# Shaping an antibody Fv against an XRE-family regulator

The starting design is an antibody Fv that sits across a short loop and its flanking helices on an XRE-family helix-turn-helix transcriptional regulator from Lactonifactor. The target sequence may be a single domain of that protein.

Target: MDFQTNLRCLRKAKGLTQQEMADIFNLQRQSYCNYENGHRMPPMDLLVAMADFFSVSLDVLVRGTVALEDQHNPTLPVLTRETIYILTAYQKLPPSTRKELIDYLTFKLERLSD

Starting design: VH: EVQLVESGGGLVQPGGSLRLSCAASGFTLSNNSMSWVRQAPGKGLEWVSVILGSGGIGYADSVKGRFTISRHNSKNTLYLQMNSLRAEDTAVYYCARLNLDDSVWGQGTTVTVSS VL: DIVMTQSPSFLSASVGDRVTITCRASQGIRFFLAWYQQKPGKAPKLLIYAASSLQSGVPSRFSGSGSGTEFTLTISSLQPEDFATYYCQQNYDPLPLTFGQGTKLEIK

All structures and outcomes here come from computation, and none has been checked by experiment. H: and L: mark the binder's heavy and light chains, and unprefixed residues belong to the target. Numbering is sequential along each chain.

At the target's loop, the backbones of H:L100 and L:N91 and the side chain of H:N99 hydrogen-bond to N26, while H:N32 and H:R97 rest against Q28. On one side, H:G53 and H:S54 hydrogen-bond to helical D23, and H:N31 pairs with the backbone of R29. On the other, L:F32 lies against A49 and L:R30 forms a salt bridge with D52.

## The CDR3 loops

Q: Round 1 makes L:D93N in CDR-L3, where the aspartate has no lasting contact with the target. What happens?

A: The variant comes out ahead in the prediction and becomes the running best. The asparagine makes no steady contact either, so contacts do not explain the gain. Removing a negative charge may suit a site carrying several acidic residues.

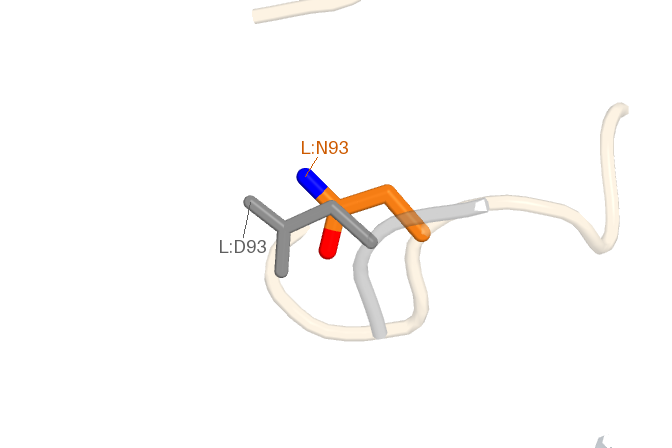
L:D93N, with no target residue near enough to draw; close-ups show old side chains in gray, new ones in orange and target residues in blue. Each close-up shows one of several predicted models, with close polar atoms joined by dashes; the text follows the consensus of the predictions, so the two can differ.

Q: H:N99 in CDR-H3 now only grazes N26, L27 and Q28. How does H:N99R fare in round 2?

A: It is a far poorer predicted binder, and no reliable pose emerges. A long, charged side chain may be hard to accommodate against this uncharged loop.

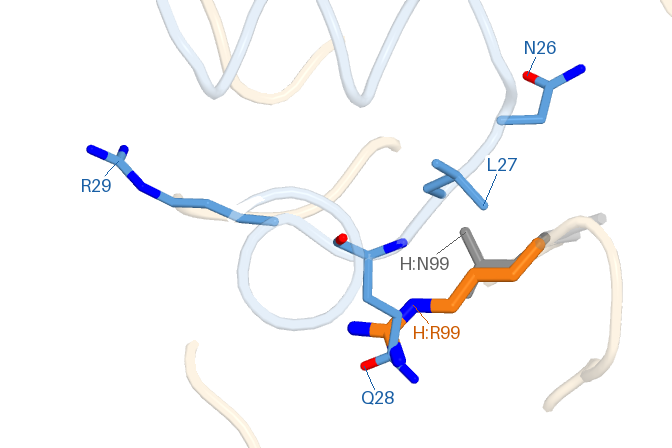
H:N99R laid onto the earlier pose, with target N26, L27, Q28 and R29.

Q: Round 3 tries L:P96S, replacing a CDR-L3 proline that has no regular target contact. What is the effect?

A: The change is predicted to strengthen binding and is kept. Serine also stays clear of the target. Any benefit is presumably indirect, perhaps through a less constrained loop.

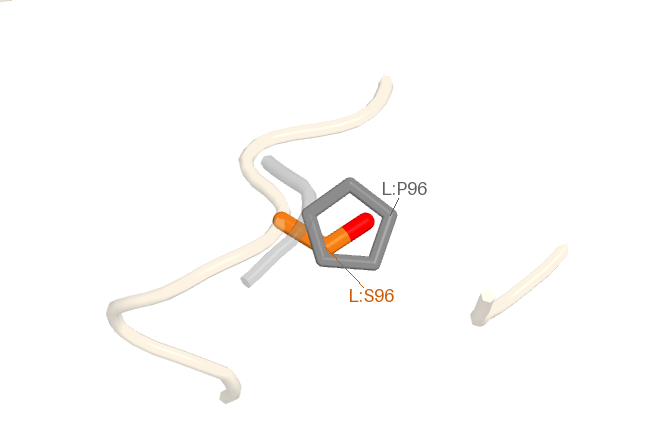
L:P96S, with no target residue close enough to show.

Q: H:L100 pairs backbones with N26 and packs against N26 and L27. What does H:L100S do in round 4?

A: It falls far behind in the prediction, with no dependable pose. Serine could make the same backbone bond, so leucine's nonpolar bulk probably helps seat the loop.

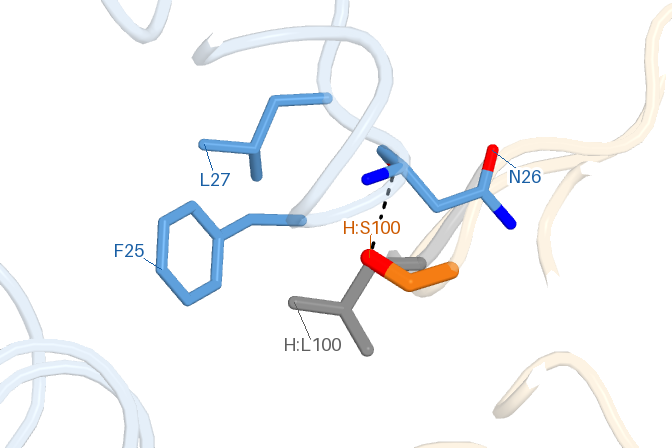
H:L100S beside target F25, N26 and L27.

## Around D23 and N26

Q: Round 5 combines H:S33G/H:N99L. The CDR-H1 serine brushes D23 and N26, and the asparagine brushes N26, L27 and Q28. How does the pair do?

A: It is predicted to bind more tightly and becomes the running best. H:L99 packs against N26, L27 and Q28, H:G33 only skims D23, and L:N91 loses some packing on N26. Leucine plausibly covers the loop better without arginine's charge, but neither change is tested alone, so the credit is shared.

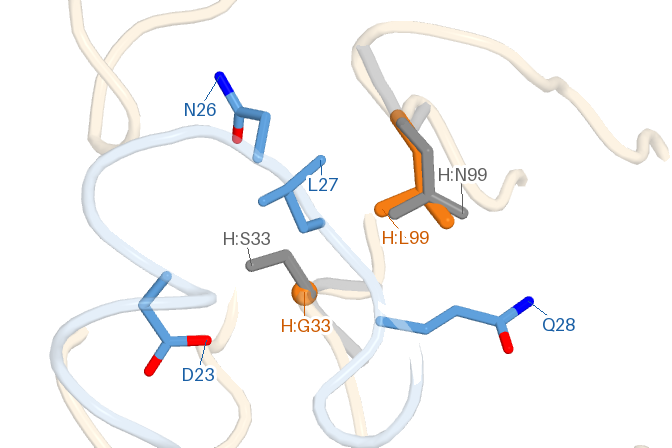
H:S33G/H:N99L with target D23, N26, L27 and Q28.

Q: The backbone of H:G53 in CDR-H2 hydrogen-bonds to D23. What follows from H:G53L in round 6?

A: The calculation strongly disfavors it and finds no convincing pose. There may be no room for a side chain where this loop meets the helix.

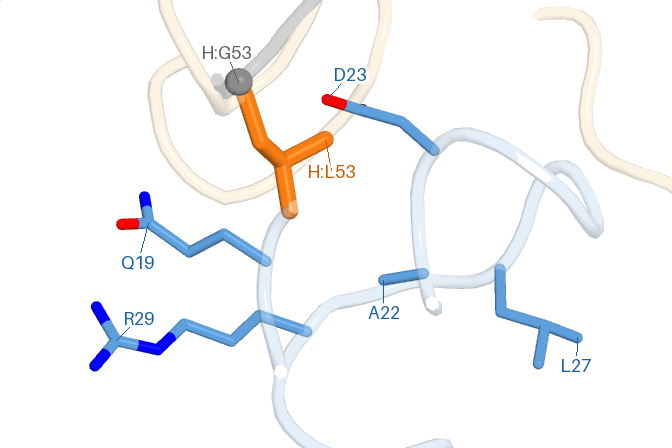
H:G53L near target Q19, A22, D23, L27 and R29.

Q: Round 7 makes L:N91D, at the CDR-L3 residue whose backbone bonds to N26. What is the result?

A: It is predicted to bind much more weakly, and its placement is uncertain. Aspartate is nearly the same shape as asparagine, which points to the negative charge, or the lost amide donor, as the likely cost.

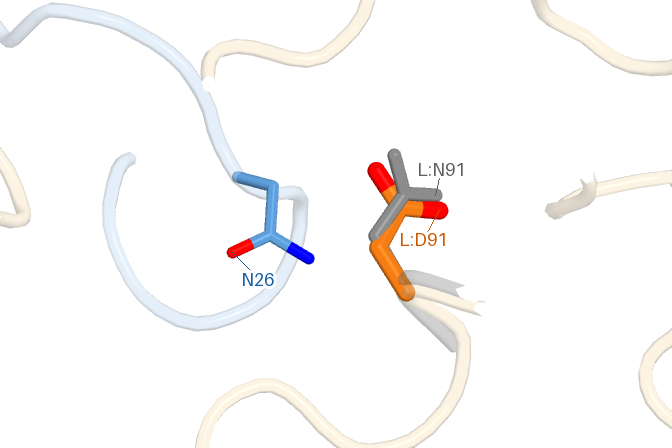
L:N91D laid onto the earlier pose, with target N26.

Q: Round 8 returns to that asparagine and its backbone bond to N26. How does L:N91Y compare with the running best?

A: It comes out behind in the prediction. Tyrosine packs against N26, but the hydrogen bond disappears, as does the packing of H:L99 on N26. The ring seems to disturb its neighbors' grip.

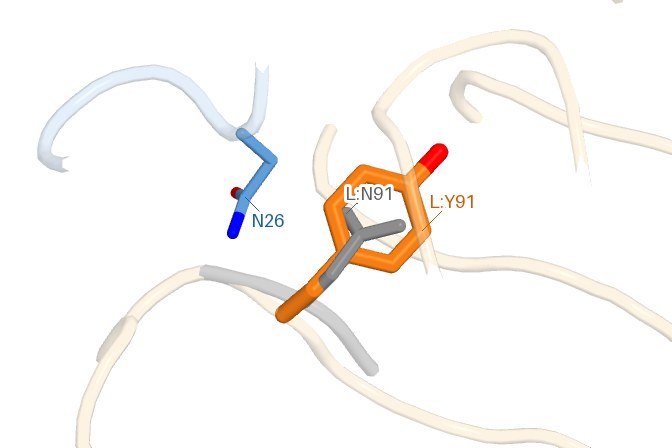
L:N91Y next to target N26.

Q: In round 9, H:G53Y puts an aromatic ring on the glycine that bonds to D23. What happens?

A: The variant is a much poorer predicted binder and adopts a different pose. Tyrosine lies against F3, Q4 and G38 through M41, and hydrogen-bonds to the backbones of Y35 and G38. These contacts belong to another arrangement, probably because the ring cannot fit the original one.

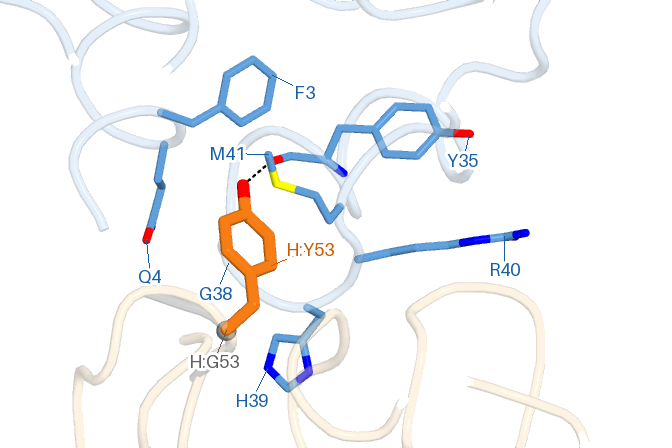
H:G53Y with the old binder laid onto the new pose, showing target F3, Q4, Y35, G38, H39, R40 and M41.

Q: Round 10 tries H:L100F, replacing the leucine that bonds to N26 and packs against N26 and L27. How does it fare?

A: The change is predicted to weaken binding. Phenylalanine retains the N26 contacts but loses L27, and H:L99 loses its packing on N26, although L:F31 gains contact with A49. Leucine's branched shape apparently fits better than a flat ring.

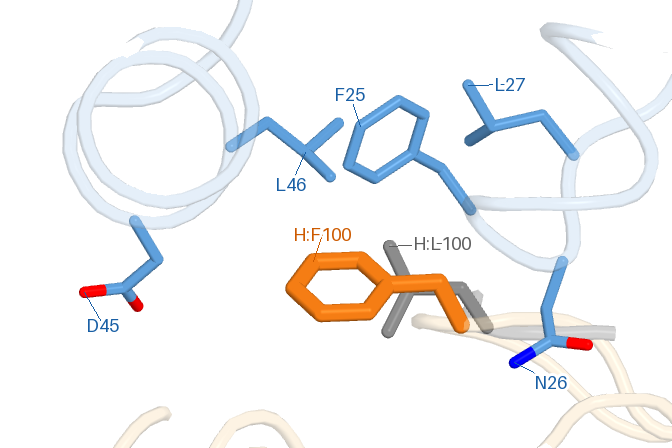
H:L100F among target F25, N26, L27, D45 and L46.

## The edge at A49

Q: L:F32 in CDR-L1 rests against A49. What does adding a hydroxyl with L:F32Y do in round 11?

A: It is disfavored by the calculation. Tyrosine only grazes F25, L46 and A49, suggesting that the polar group keeps the ring from settling on this hydrophobic patch.

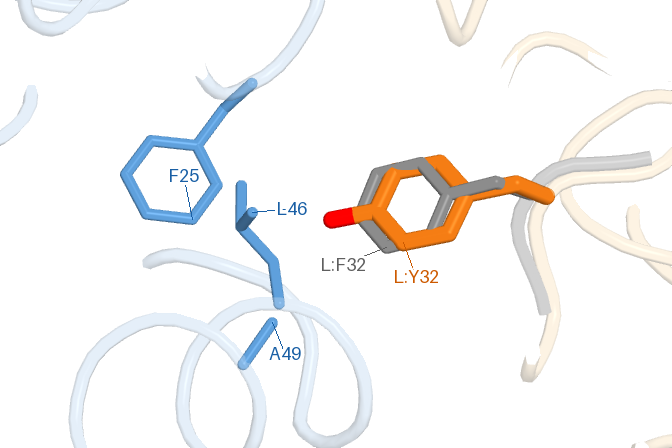
L:F32Y facing target F25, L46 and A49.

## The heavy-chain loops from E20 to Q28

Q: Round 12 combines H:S54I/H:L100Q. The serine touches E20 and bonds to D23 through backbone and side chain; the leucine pairs with N26 and packs against N26 and L27. What is the outcome?

A: The pair lands far behind in the prediction, without a trustworthy pose. Isoleucine removes a hydroxyl suited to D23, and glutamine makes a nonpolar contact polar. Either or both could be responsible.

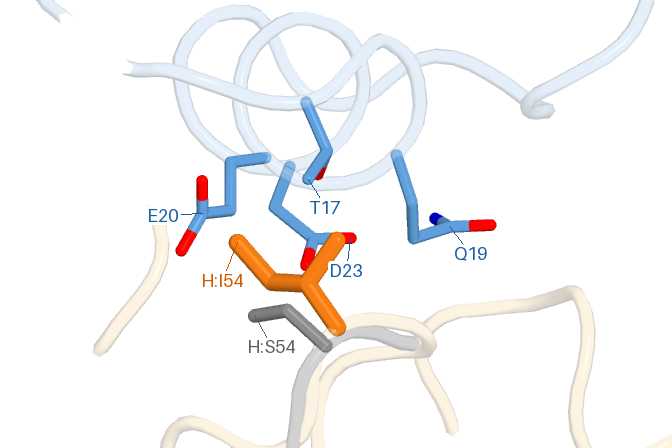
H:S54I laid onto the earlier pose, with target T17, Q19, E20 and D23.

Q: Round 13 makes H:G53E, again at the glycine whose backbone bonds to D23. How does it do?

A: It is predicted to bind far more weakly, and no pose is well supported. Beyond the likely crowding, glutamate would put a negative charge beside D23.

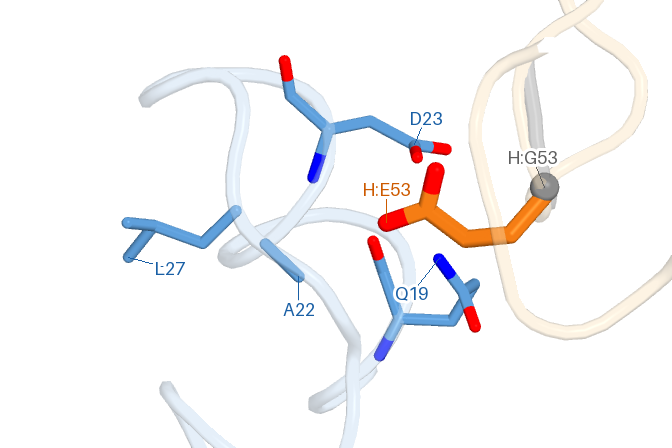
H:G53E laid onto the earlier pose, with target Q19, A22, D23 and L27.

Q: What about the smaller H:G53S in round 14, at the same contact with D23?

A: This is heavily disfavored by the calculation too. Serine keeps the backbone bond, adds hydrogen bonds to Q19 and D23, and packs against Q19, so the contacts do not explain the loss. The position may need glycine's backbone freedom as well as its small size.

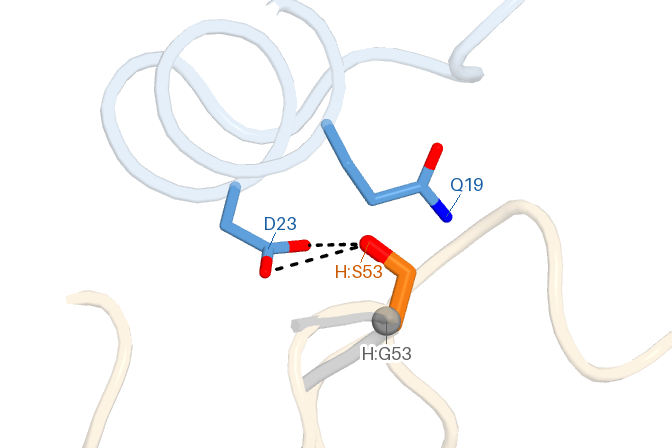
H:G53S with target Q19 and D23.

Q: H:N32 in CDR-H1 lies against Q28. What does H:N32P do in round 15?

A: It is predicted to weaken binding greatly. Proline still touches Q28, while packing on N26 is lost by H:L99 and regained by L:N91. That small shift hardly accounts for the drop; proline's rigid backbone may strain the loop.

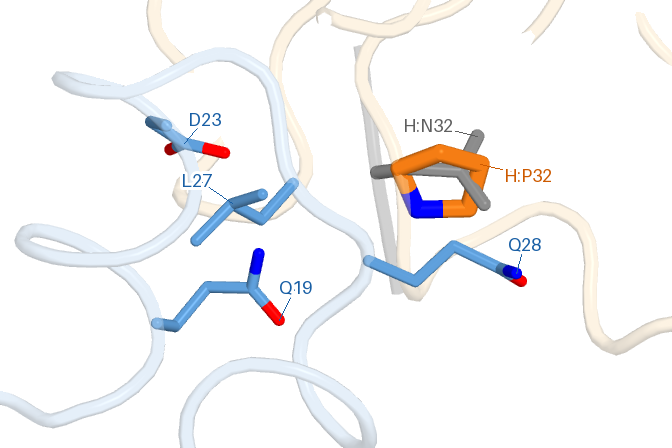
H:N32P near target Q19, D23, L27 and Q28.

## The resulting design

The overall best is the round 5 design, carrying H:S33G/H:N99L/L:D93N/L:P96S. It is a far better predicted binder than the start, though its modelled interface is only moderately confident.

Final design: VH: EVQLVESGGGLVQPGGSLRLSCAASGFTLSNNGMSWVRQAPGKGLEWVSVILGSGGIGYADSVKGRFTISRHNSKNTLYLQMNSLRAEDTAVYYCARLLLDDSVWGQGTTVTVSS VL: DIVMTQSPSFLSASVGDRVTITCRASQGIRFFLAWYQQKPGKAPKLLIYAASSLQSGVPSRFSGSGSGTEFTLTISSLQPEDFATYYCQQNYNPLSLTFGQGTKLEIK

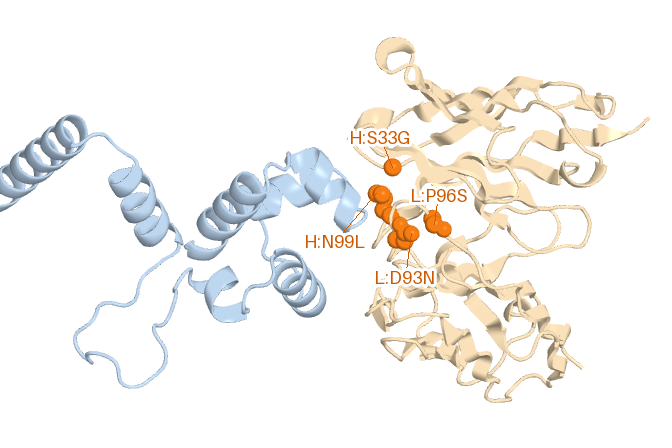
The whole final complex, with the target pale blue, the binder pale orange and side chains that differ from the start as orange spheres.

## What this target wants

At the N26–Q28 loop, the predictions favor leucine at H:100, leucine at H:99 together with glycine at H:33, and asparagine at L:91 and H:32. The backbones of H:100 and L:91 hold N26. At D23, they favor glycine at H:53, and the best design keeps the hydrogen-bonding serine at H:54. Against A49 they prefer phenylalanine at L:32, with the untested L:R30 salt bridge to D52 nearby. Away from direct contact, they favor asparagine at L:93 and serine at L:96.

They argue against side chains at H:53, arginine at H:99, polar or aromatic replacements at H:100, aspartate or tyrosine at L:91, tyrosine at L:32 and proline at H:32.